# Reshaping a Minibinder Against a Sigma-70 Factor

One lysine stood out on the target, an RNA polymerase sigma-70 factor from Chitinophagaceae. The backbone of a 65-residue minibinder hydrogen-bonded to it where the binder's first helix ran into a loop. All structures and binding effects described here came from computation rather than experiment.

Target sequence: MTAYTSYNDAGLLELLRAGDKEAFTELYNRYWKVLFHVAANKIGNLAEAEEMVQDLFLDIWKRREGIEITSTFRTYLAVALKYRVFNLLARRNKRLRYESYARTKLRIADDSTEQWLGFHELDKRIARLVADLPDKCRLVYQLKKEKGYSQKDIALQLQISEKAVEAHITRALKLLRTGIRTFFSLF

Starting binder: MSYEDLSPREKKAKEVADKIFEKIMYIIEGPGPLDKEKAEKLYKYSIGVLGNPENAEEYEKLVNE

Modelled complex:
Amino acid sequence: MTAYTSYNDAGLLELLRAGDKEAFTELYNRYWKVLFHVAANKIGNLAEAEEMVQDLFLDIWKRREGIEITSTFRTYLAVALKYRVFNLLARRNKRLRYESYARTKLRIADDSTEQWLGFHELDKRIARLVADLPDKCRLVYQLKKEKGYSQKDIALQLQISEKAVEAHITRALKLLRTGIRTFFSLF
Amino acid sequence: MSYEDLSPREKKAKEVADKIFEKIMYIIEGPGPLDKEKAEKLYKYSIGVLGNPENAEEYEKLVNE
């Protein structure tokens, strides 16, 4: 019997779409603690945080056949949780508006919750976008950014002109900018 | 939904998030190794400002300093 703990998230998602409850349970087990910690720190109520995470996963189960994930499952969860937290806080803020001014510093000082949710998410996104670059663009970007080569040194190593190196860098950065902006637009 | 459909606070928050995006791209486009910690900190601020539009000016101040 193959343990689902060895599957990556994409494999589990395919099984989930087919109605596999054990794949659902594995995805839940991977992420519920992270999501609960983030929700609890942001909304300040453990029972509401637990309910929010449970409801999020129930919605995933209910909508499993139609889930379209364009990035990672972790990113999908982060966005879904963020909207739920935002909606809850917005409803509270209509009733506690004057008290919320006094807590503005606490929200900024509580950035660790949002930082923890987003920990390495941008780095992982950049790495994926780099891996998907056209071969020559990827090689030029990696030599420049990861190994610190000058454009002249890259040109010599790849036996192309410095102008061609610049064109590949420009294309790589344009593709990265587009991919990162799409990531931001999810919010 | 267009920019015109946003409330004034939501418009300000989006403008601050756009400034943060450009700062992240400046880090990525610049010379040398990617400063991953600075980029992740700025990303966190973008999440924070979009989730708390009423605090947009405070996030803008933090990003500028």

That lysine was Lys145. Each mutant was built from, and compared with, the best design so far, called the template. Target residues are labeled as such; all others belong to the binder.

## The second helix and the loop before it

The first mutant carried histidine in place of Glu40, methionine in place of Tyr43 and arginine in place of Lys44. Glu40 had hydrogen-bonded to the backbone of target Leu122 and Asp123, Tyr43 had packed against target Leu122, Phe183 and Phe184, and Lys44 had only grazed the target. Once these replacements were introduced, the predicted interaction weakened. No reliable pose emerged, perhaps because both a polar anchor and an aromatic contact had been disturbed.

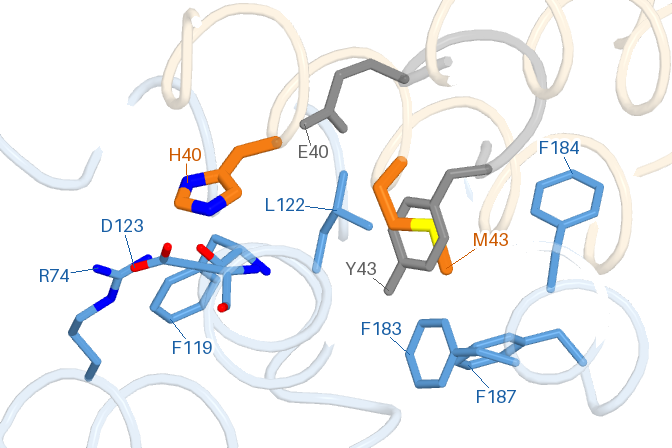
Methionine in place of Tyr43 and histidine in place of Glu40 near target Leu122, Asp123, Phe183 and Phe184, with old side chains gray, new ones orange and target residues blue. The close-ups each come from a single predicted structure, whose polar contacts are dashed; only those that persist from model to model count as bonds in the text.

Aspartate in place of Pro31 changed a loop residue that had brushed target Lys145. With it present, predicted binding stayed about level, and the template was kept. The binder shifted and Asp31 formed a salt bridge with target Lys144, but exposed ion pairs often gain little over contact with water.

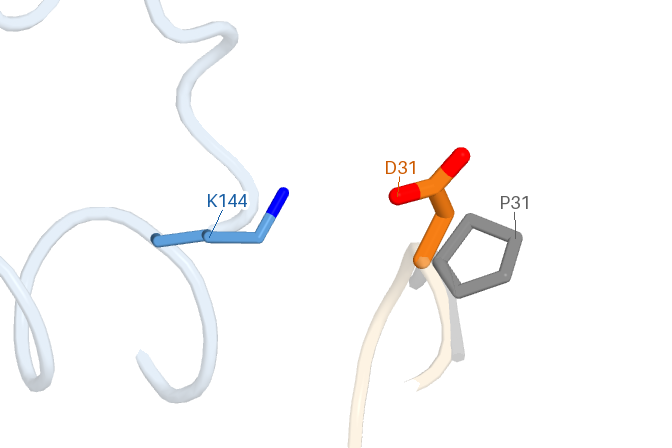
Aspartate in place of Pro31, with target Lys144.

Methionine in place of Leu34 altered a loop contact with target Ile126. When it was modeled, the complex was essentially unaffected, and leucine stayed. Met34 reached the same isoleucine in a shifted pose, suggesting that either flexible nonpolar side chain could serve.

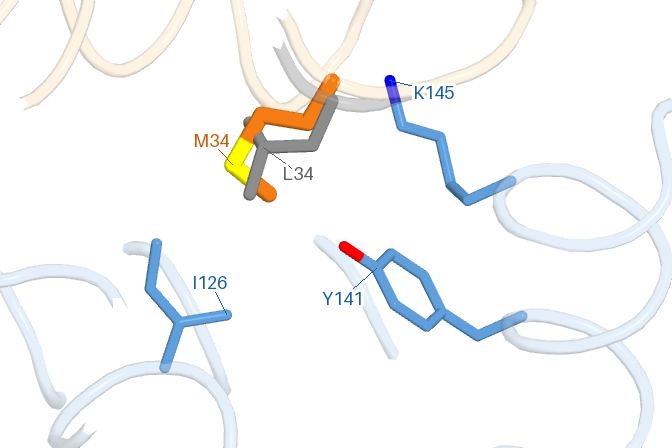
Methionine in place of Leu34, with target Ile126, Tyr141 and Lys145.

## The first helix and its surroundings

The next mutant combined tyrosine in place of Phe21, glutamate in place of Met25 and serine in place of Gly51. Phe21 and Met25 had both packed against target Arg177 and Ile180, with Phe21 also reaching target Arg181 and Phe184; Gly51 had no steady contact. Predicted binding deteriorated relative to the template, and no dependable pose was found. Polar groups may have been costly in this largely nonpolar contact, though no single replacement could be blamed.

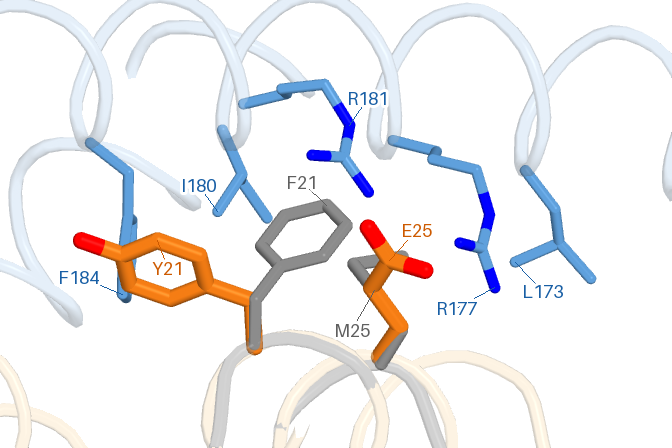
Tyrosine in place of Phe21 and glutamate in place of Met25, with target Arg177, Ile180 and Phe184.

Leucine in place of Ile27 and valine in place of Ile28 accompanied arginine in place of Lys44. Both isoleucines had made backbone hydrogen bonds to target Lys145, and Ile28 had packed on target Ile126; Lys44 lay at the fringe. The combination was predicted to favor binding and became the template. In the adjusted pose the backbone bonds survived, Val28 met target Ile180, and Arg44 rested on target Gly118. The helix end may have seated better, but the credit belonged to the set.

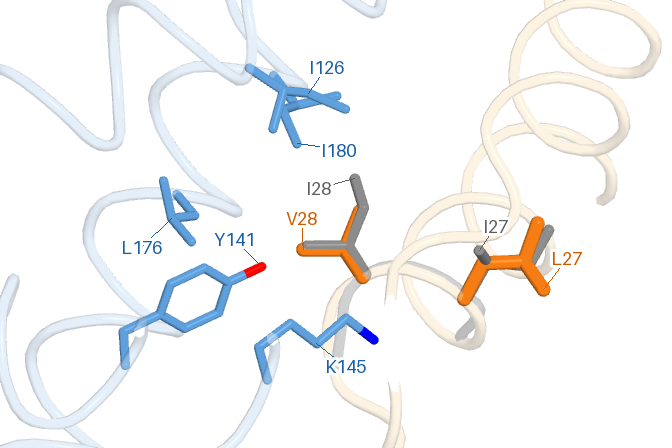
Valine in place of Ile28 and leucine in place of Ile27, with target Ile126, Lys145 and Ile180.

Arginine in place of Tyr59 changed a third-helix residue with no lasting target contact. Once it was introduced, the computed interaction weakened and the pose became uncertain. The contacts did not explain this; the tyrosine may have supported the binder's own fold.

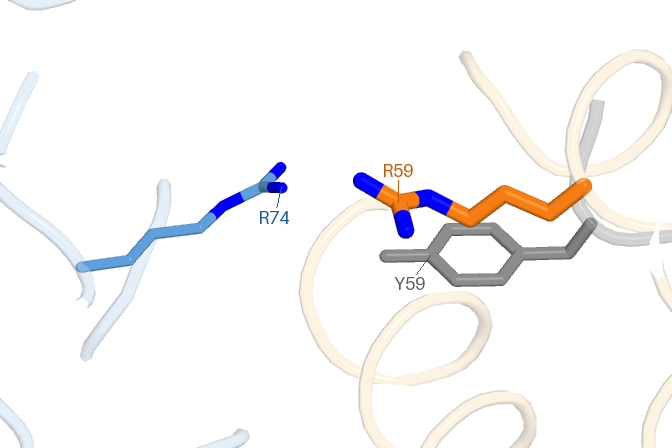
Arginine in place of Tyr59, with target Arg74.

Tyrosine in place of Phe21 returned, with glutamine in place of Leu27 and phenylalanine in place of Leu34. The old residues had met target Ile180 and its neighbors, target Lys145 and target Ile126, respectively. With these changes, predicted binding fell, leaving no trustworthy pose. Both mutants containing Tyr21 had now lost ground, which cast suspicion on its hydroxyl without isolating it.

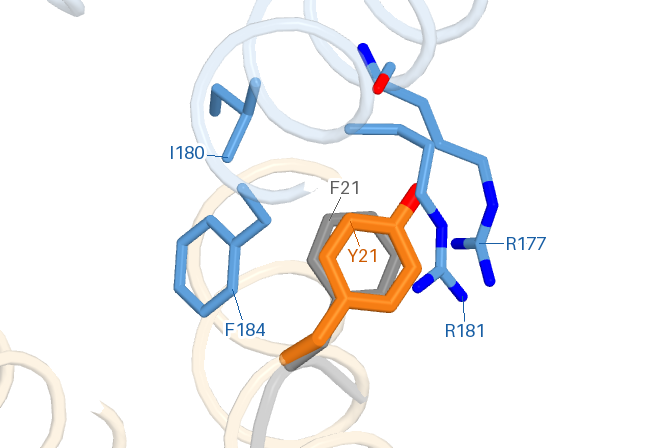
Tyrosine in place of Phe21, with target Arg177, Ile180, Arg181 and Phe184.

Glutamine in place of Met25 was tested alone, at the contact with target Arg177 and Ile180. When it was modeled, the complex was greatly destabilized and had no reliable pose. The two side chains are similar in length, so the likely problem was a polar amide against isoleucine and the hydrocarbon stem of arginine.

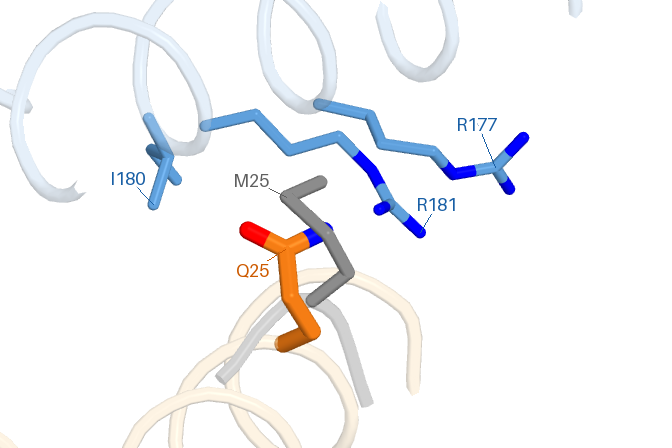
Glutamine in place of Met25, with target Arg177, Ile180 and Arg181.

## Across the binding face

Tyrosine in place of Ala39 enlarged a second-helix residue that had only skimmed target Leu122. Predicted binding deteriorated sharply, and the binder could not be placed with confidence. There was probably too little room for a ring: a light contact need not mean an empty pocket.

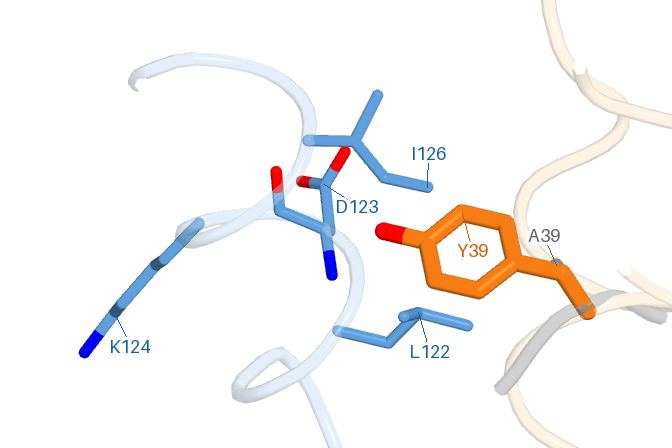
Tyrosine in place of Ala39, with target Leu122, Asp123 and Ile126.

Another mutant carried lysine in place of Glu10, valine in place of Phe21 and alanine in place of Glu29. Glu10 had no steady partner, Phe21 had spanned target Arg177 to Phe184, and Glu29 had packed on target Leu173 and formed a salt bridge with target Arg177. Together the replacements were predicted to disfavor binding. Val21 retained only target Phe184, while Ala29 kept its packing but could not form the salt bridge. The binder shifted, gaining contacts at Val28 but losing others, including the bridge from Glu22 to target Arg181. Reduced packing and charge pairing plausibly both contributed.

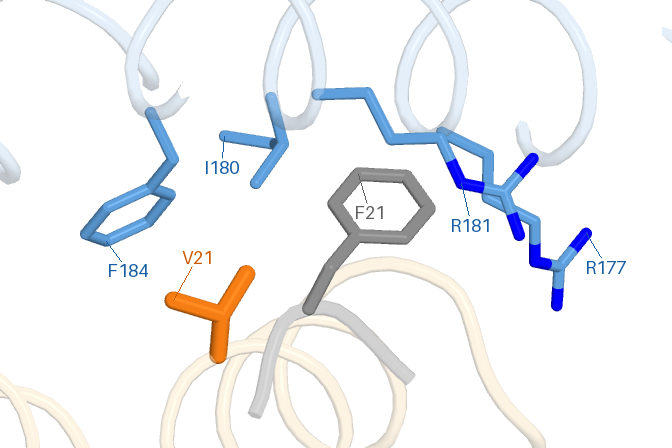
Valine in place of Phe21, with target Arg177, Ile180, Arg181 and Phe184.

Glutamine in place of Val28, phenylalanine in place of Glu37 and methionine in place of Arg44 came next. Val28 had contacted target Lys145 and Ile180, Arg44 had touched target Gly118, and Glu37 had no regular partner. Once they were introduced, the predicted interaction weakened greatly, with no credible pose. A polar group at position 28 was one possible cause.

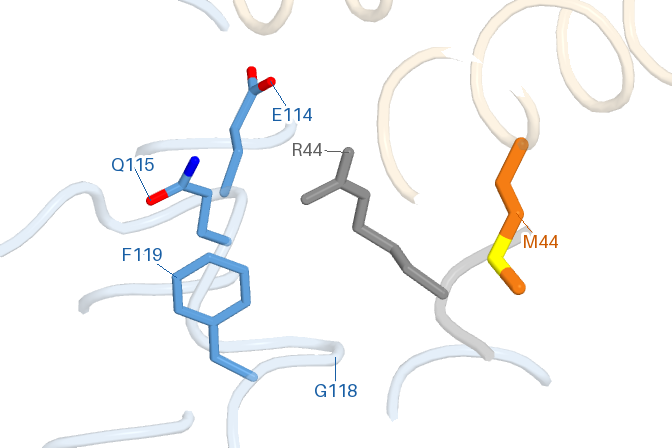
Methionine in place of Arg44, with target Glu114, Gln115, Gly118 and Phe119.

Tryptophan in place of Pro33 changed a loop residue in slight contact with target Lys145 and Glu146. With it present, computed binding fell, although the ring packed along target Glu146, Lys147 and Gly148 in a shifted pose. That added surface may not have repaid the loss of proline's rigidity.

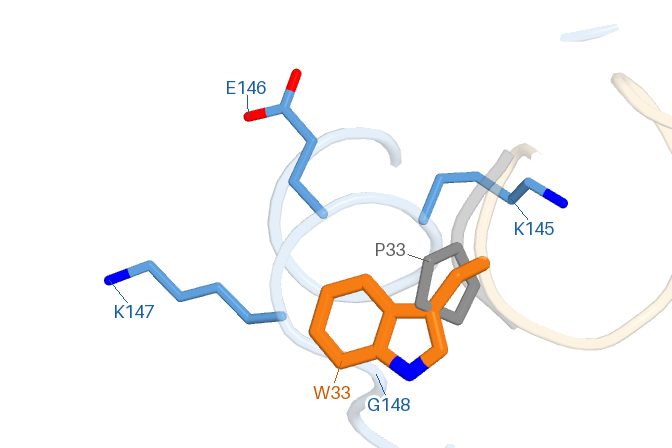
Tryptophan in place of Pro33, with target Lys145 through Gly148.

## Facing the target backbone

Glutamine in place of Glu40 removed the charge from a residue hydrogen-bonded to the backbone of target His120, Leu122 and Asp123. When it was modeled, the complex was about as stable as before, and the template stood. Gln40 merely grazed this stretch, while the shifted Val28 gained a backbone hydrogen bond to target Tyr141. Losses and gains may have balanced.

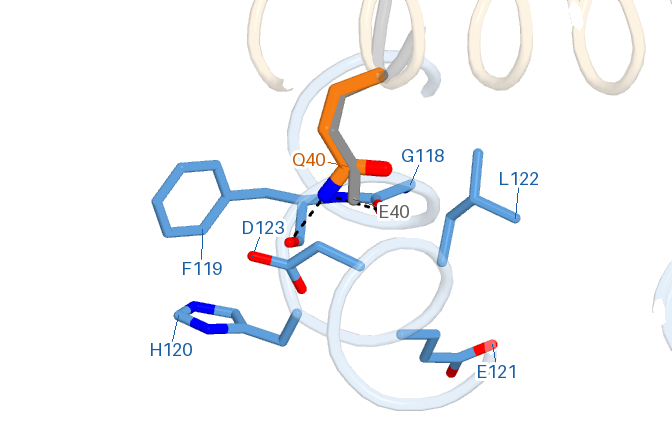
Glutamine in place of Glu40, with target Gly118 through Asp123.

Asparagine in place of Glu40 put a shorter amide at the same backbone contact. Predicted binding improved, and this mutant became the template. Asn40 hydrogen-bonded to both the backbone and side chain of target Asp123. As the pose shifted, Val28 gained the bond to target Tyr141 and Glu22 lost its bridge to target Arg181. Since glutamine had brought no benefit, the shorter reach probably mattered beyond the removal of charge.

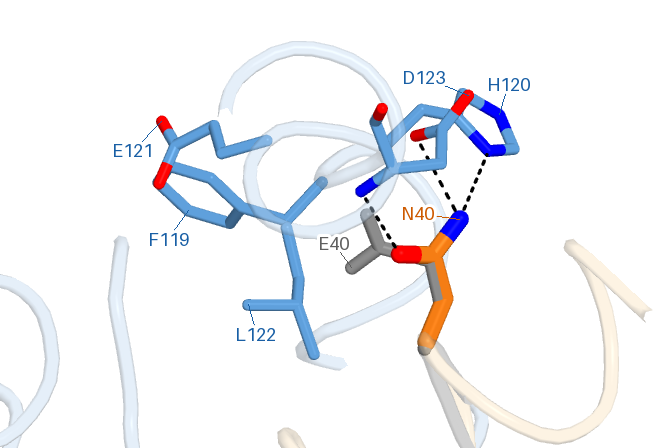
Asparagine in place of Glu40, with target Phe119 through Asp123.

## Along the first helix and beyond

Phenylalanine in place of Met25 was combined with valine in place of Leu34 and arginine in place of Glu58. Met25 had lain against target Arg177 and Ile180, Leu34 against target Ile126, and Glu58 had no steady contact. The set was predicted to disfavor binding strongly and gave no dependable pose. A rigid ring may have fitted poorly where methionine could bend, although the other replacements could also have been responsible.

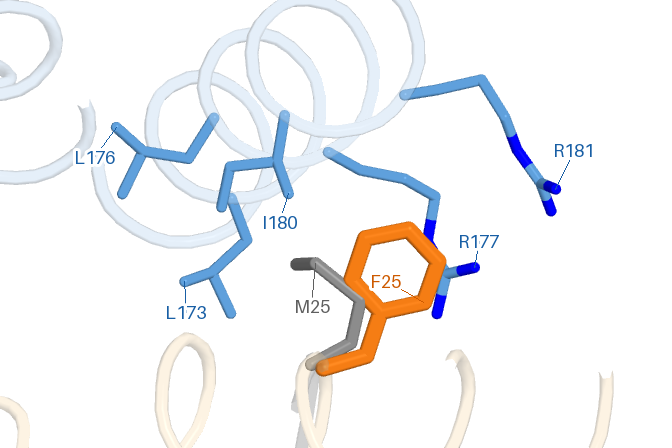
Phenylalanine in place of Met25, with target Leu173, Leu176, Arg177 and Ile180.

Glutamate in place of Val28, glutamate in place of Gly32 and isoleucine in place of Arg44 were made together. Val28 had packed on target Leu176 and hydrogen-bonded to target Tyr141, Gly32 had bonded to target Lys145, and Arg44 by then had no steady partner. Once they were introduced, the computed interaction weakened severely and no pose was convincing. Burying a charge at position 28 or restricting the glycine's backbone could each have been costly.

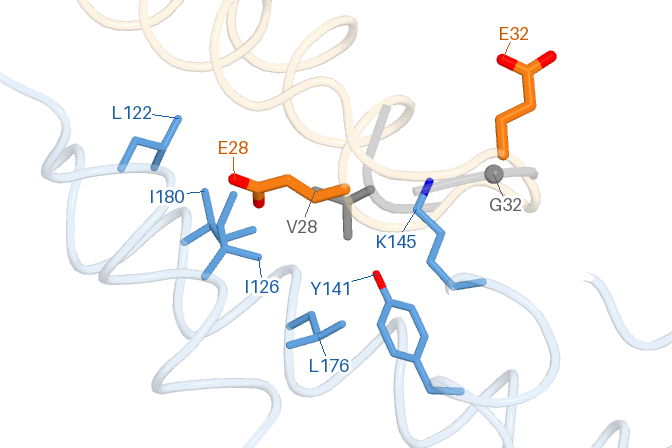
Glutamate in place of both Val28 and Gly32, with target Tyr141, Lys145, Leu176 and Ile180.

Glutamate in place of Lys14 reversed the charge of a first-helix residue with no steady target contact. With it present, predicted binding rose greatly, and the replacement was kept. Glu14 formed a salt bridge with target Lys82 and a hydrogen bond to target Tyr83. In the shifted pose, Met1 packed on target Val79 and Lys82, and Asp5 hydrogen-bonded to target Ser71. An acid evidently suited this basic neighborhood and may have drawn the binder's N-terminus onto the target.

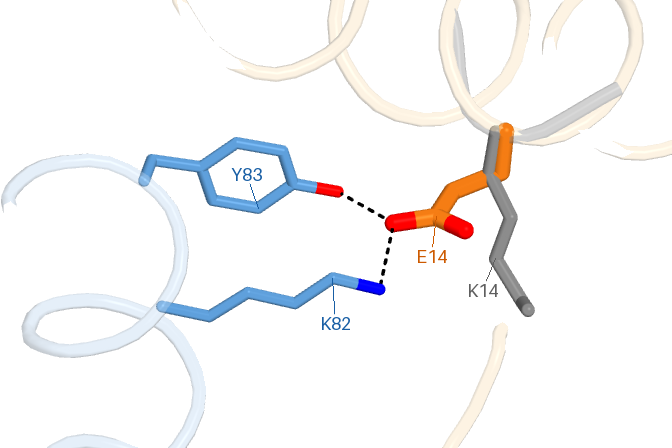
Glutamate in place of Lys14, with target Lys82 and Tyr83.

## What the target favored

That mutant was the best overall, carrying Glu14, Leu27, Val28, Asn40 and Arg44. Its interface was modeled with confidence, and its predicted binding far exceeded that of the starting design.

Final binder: MSYEDLSPREKKAEEVADKIFEKIMYLVEGPGPLDKEKANKLYRYSIGVLGNPENAEEYEKLVNE

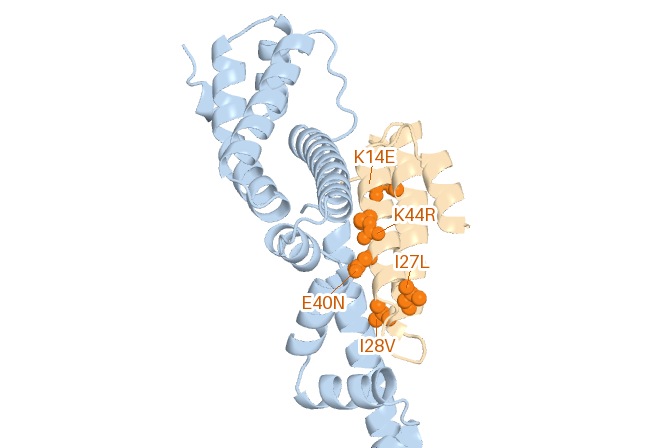
The whole final complex, with the target pale blue, the binder pale orange and side chains that differ from the start as orange spheres.

The predictions favored a nonpolar center, with Phe21 and Met25 against target Ile180 and the stem of target Arg177, and Ile24 and Tyr43 against target Leu122 and Phe184. Of these, only Met25 was tested alone. Around the center they favored an acid at position 14 for target Lys82 and a short amide at position 40 for target Asp123. Glu22 and Glu29 remained paired with target Arg177. The backbone at positions 27, 28, 30 and 32 held target Lys145, with nonpolar side chains at 27 and 28, while position 34 accepted leucine or methionine.

The predictions argued against a polar side chain at position 25, large rings at 33 or 39, and arginine at 59. Less certainly, because the evidence came from combined replacements, they discouraged replacing Phe21 or making position 28 polar. Added contacts at the loop's edge, whether ionic or aromatic, brought no predicted gain.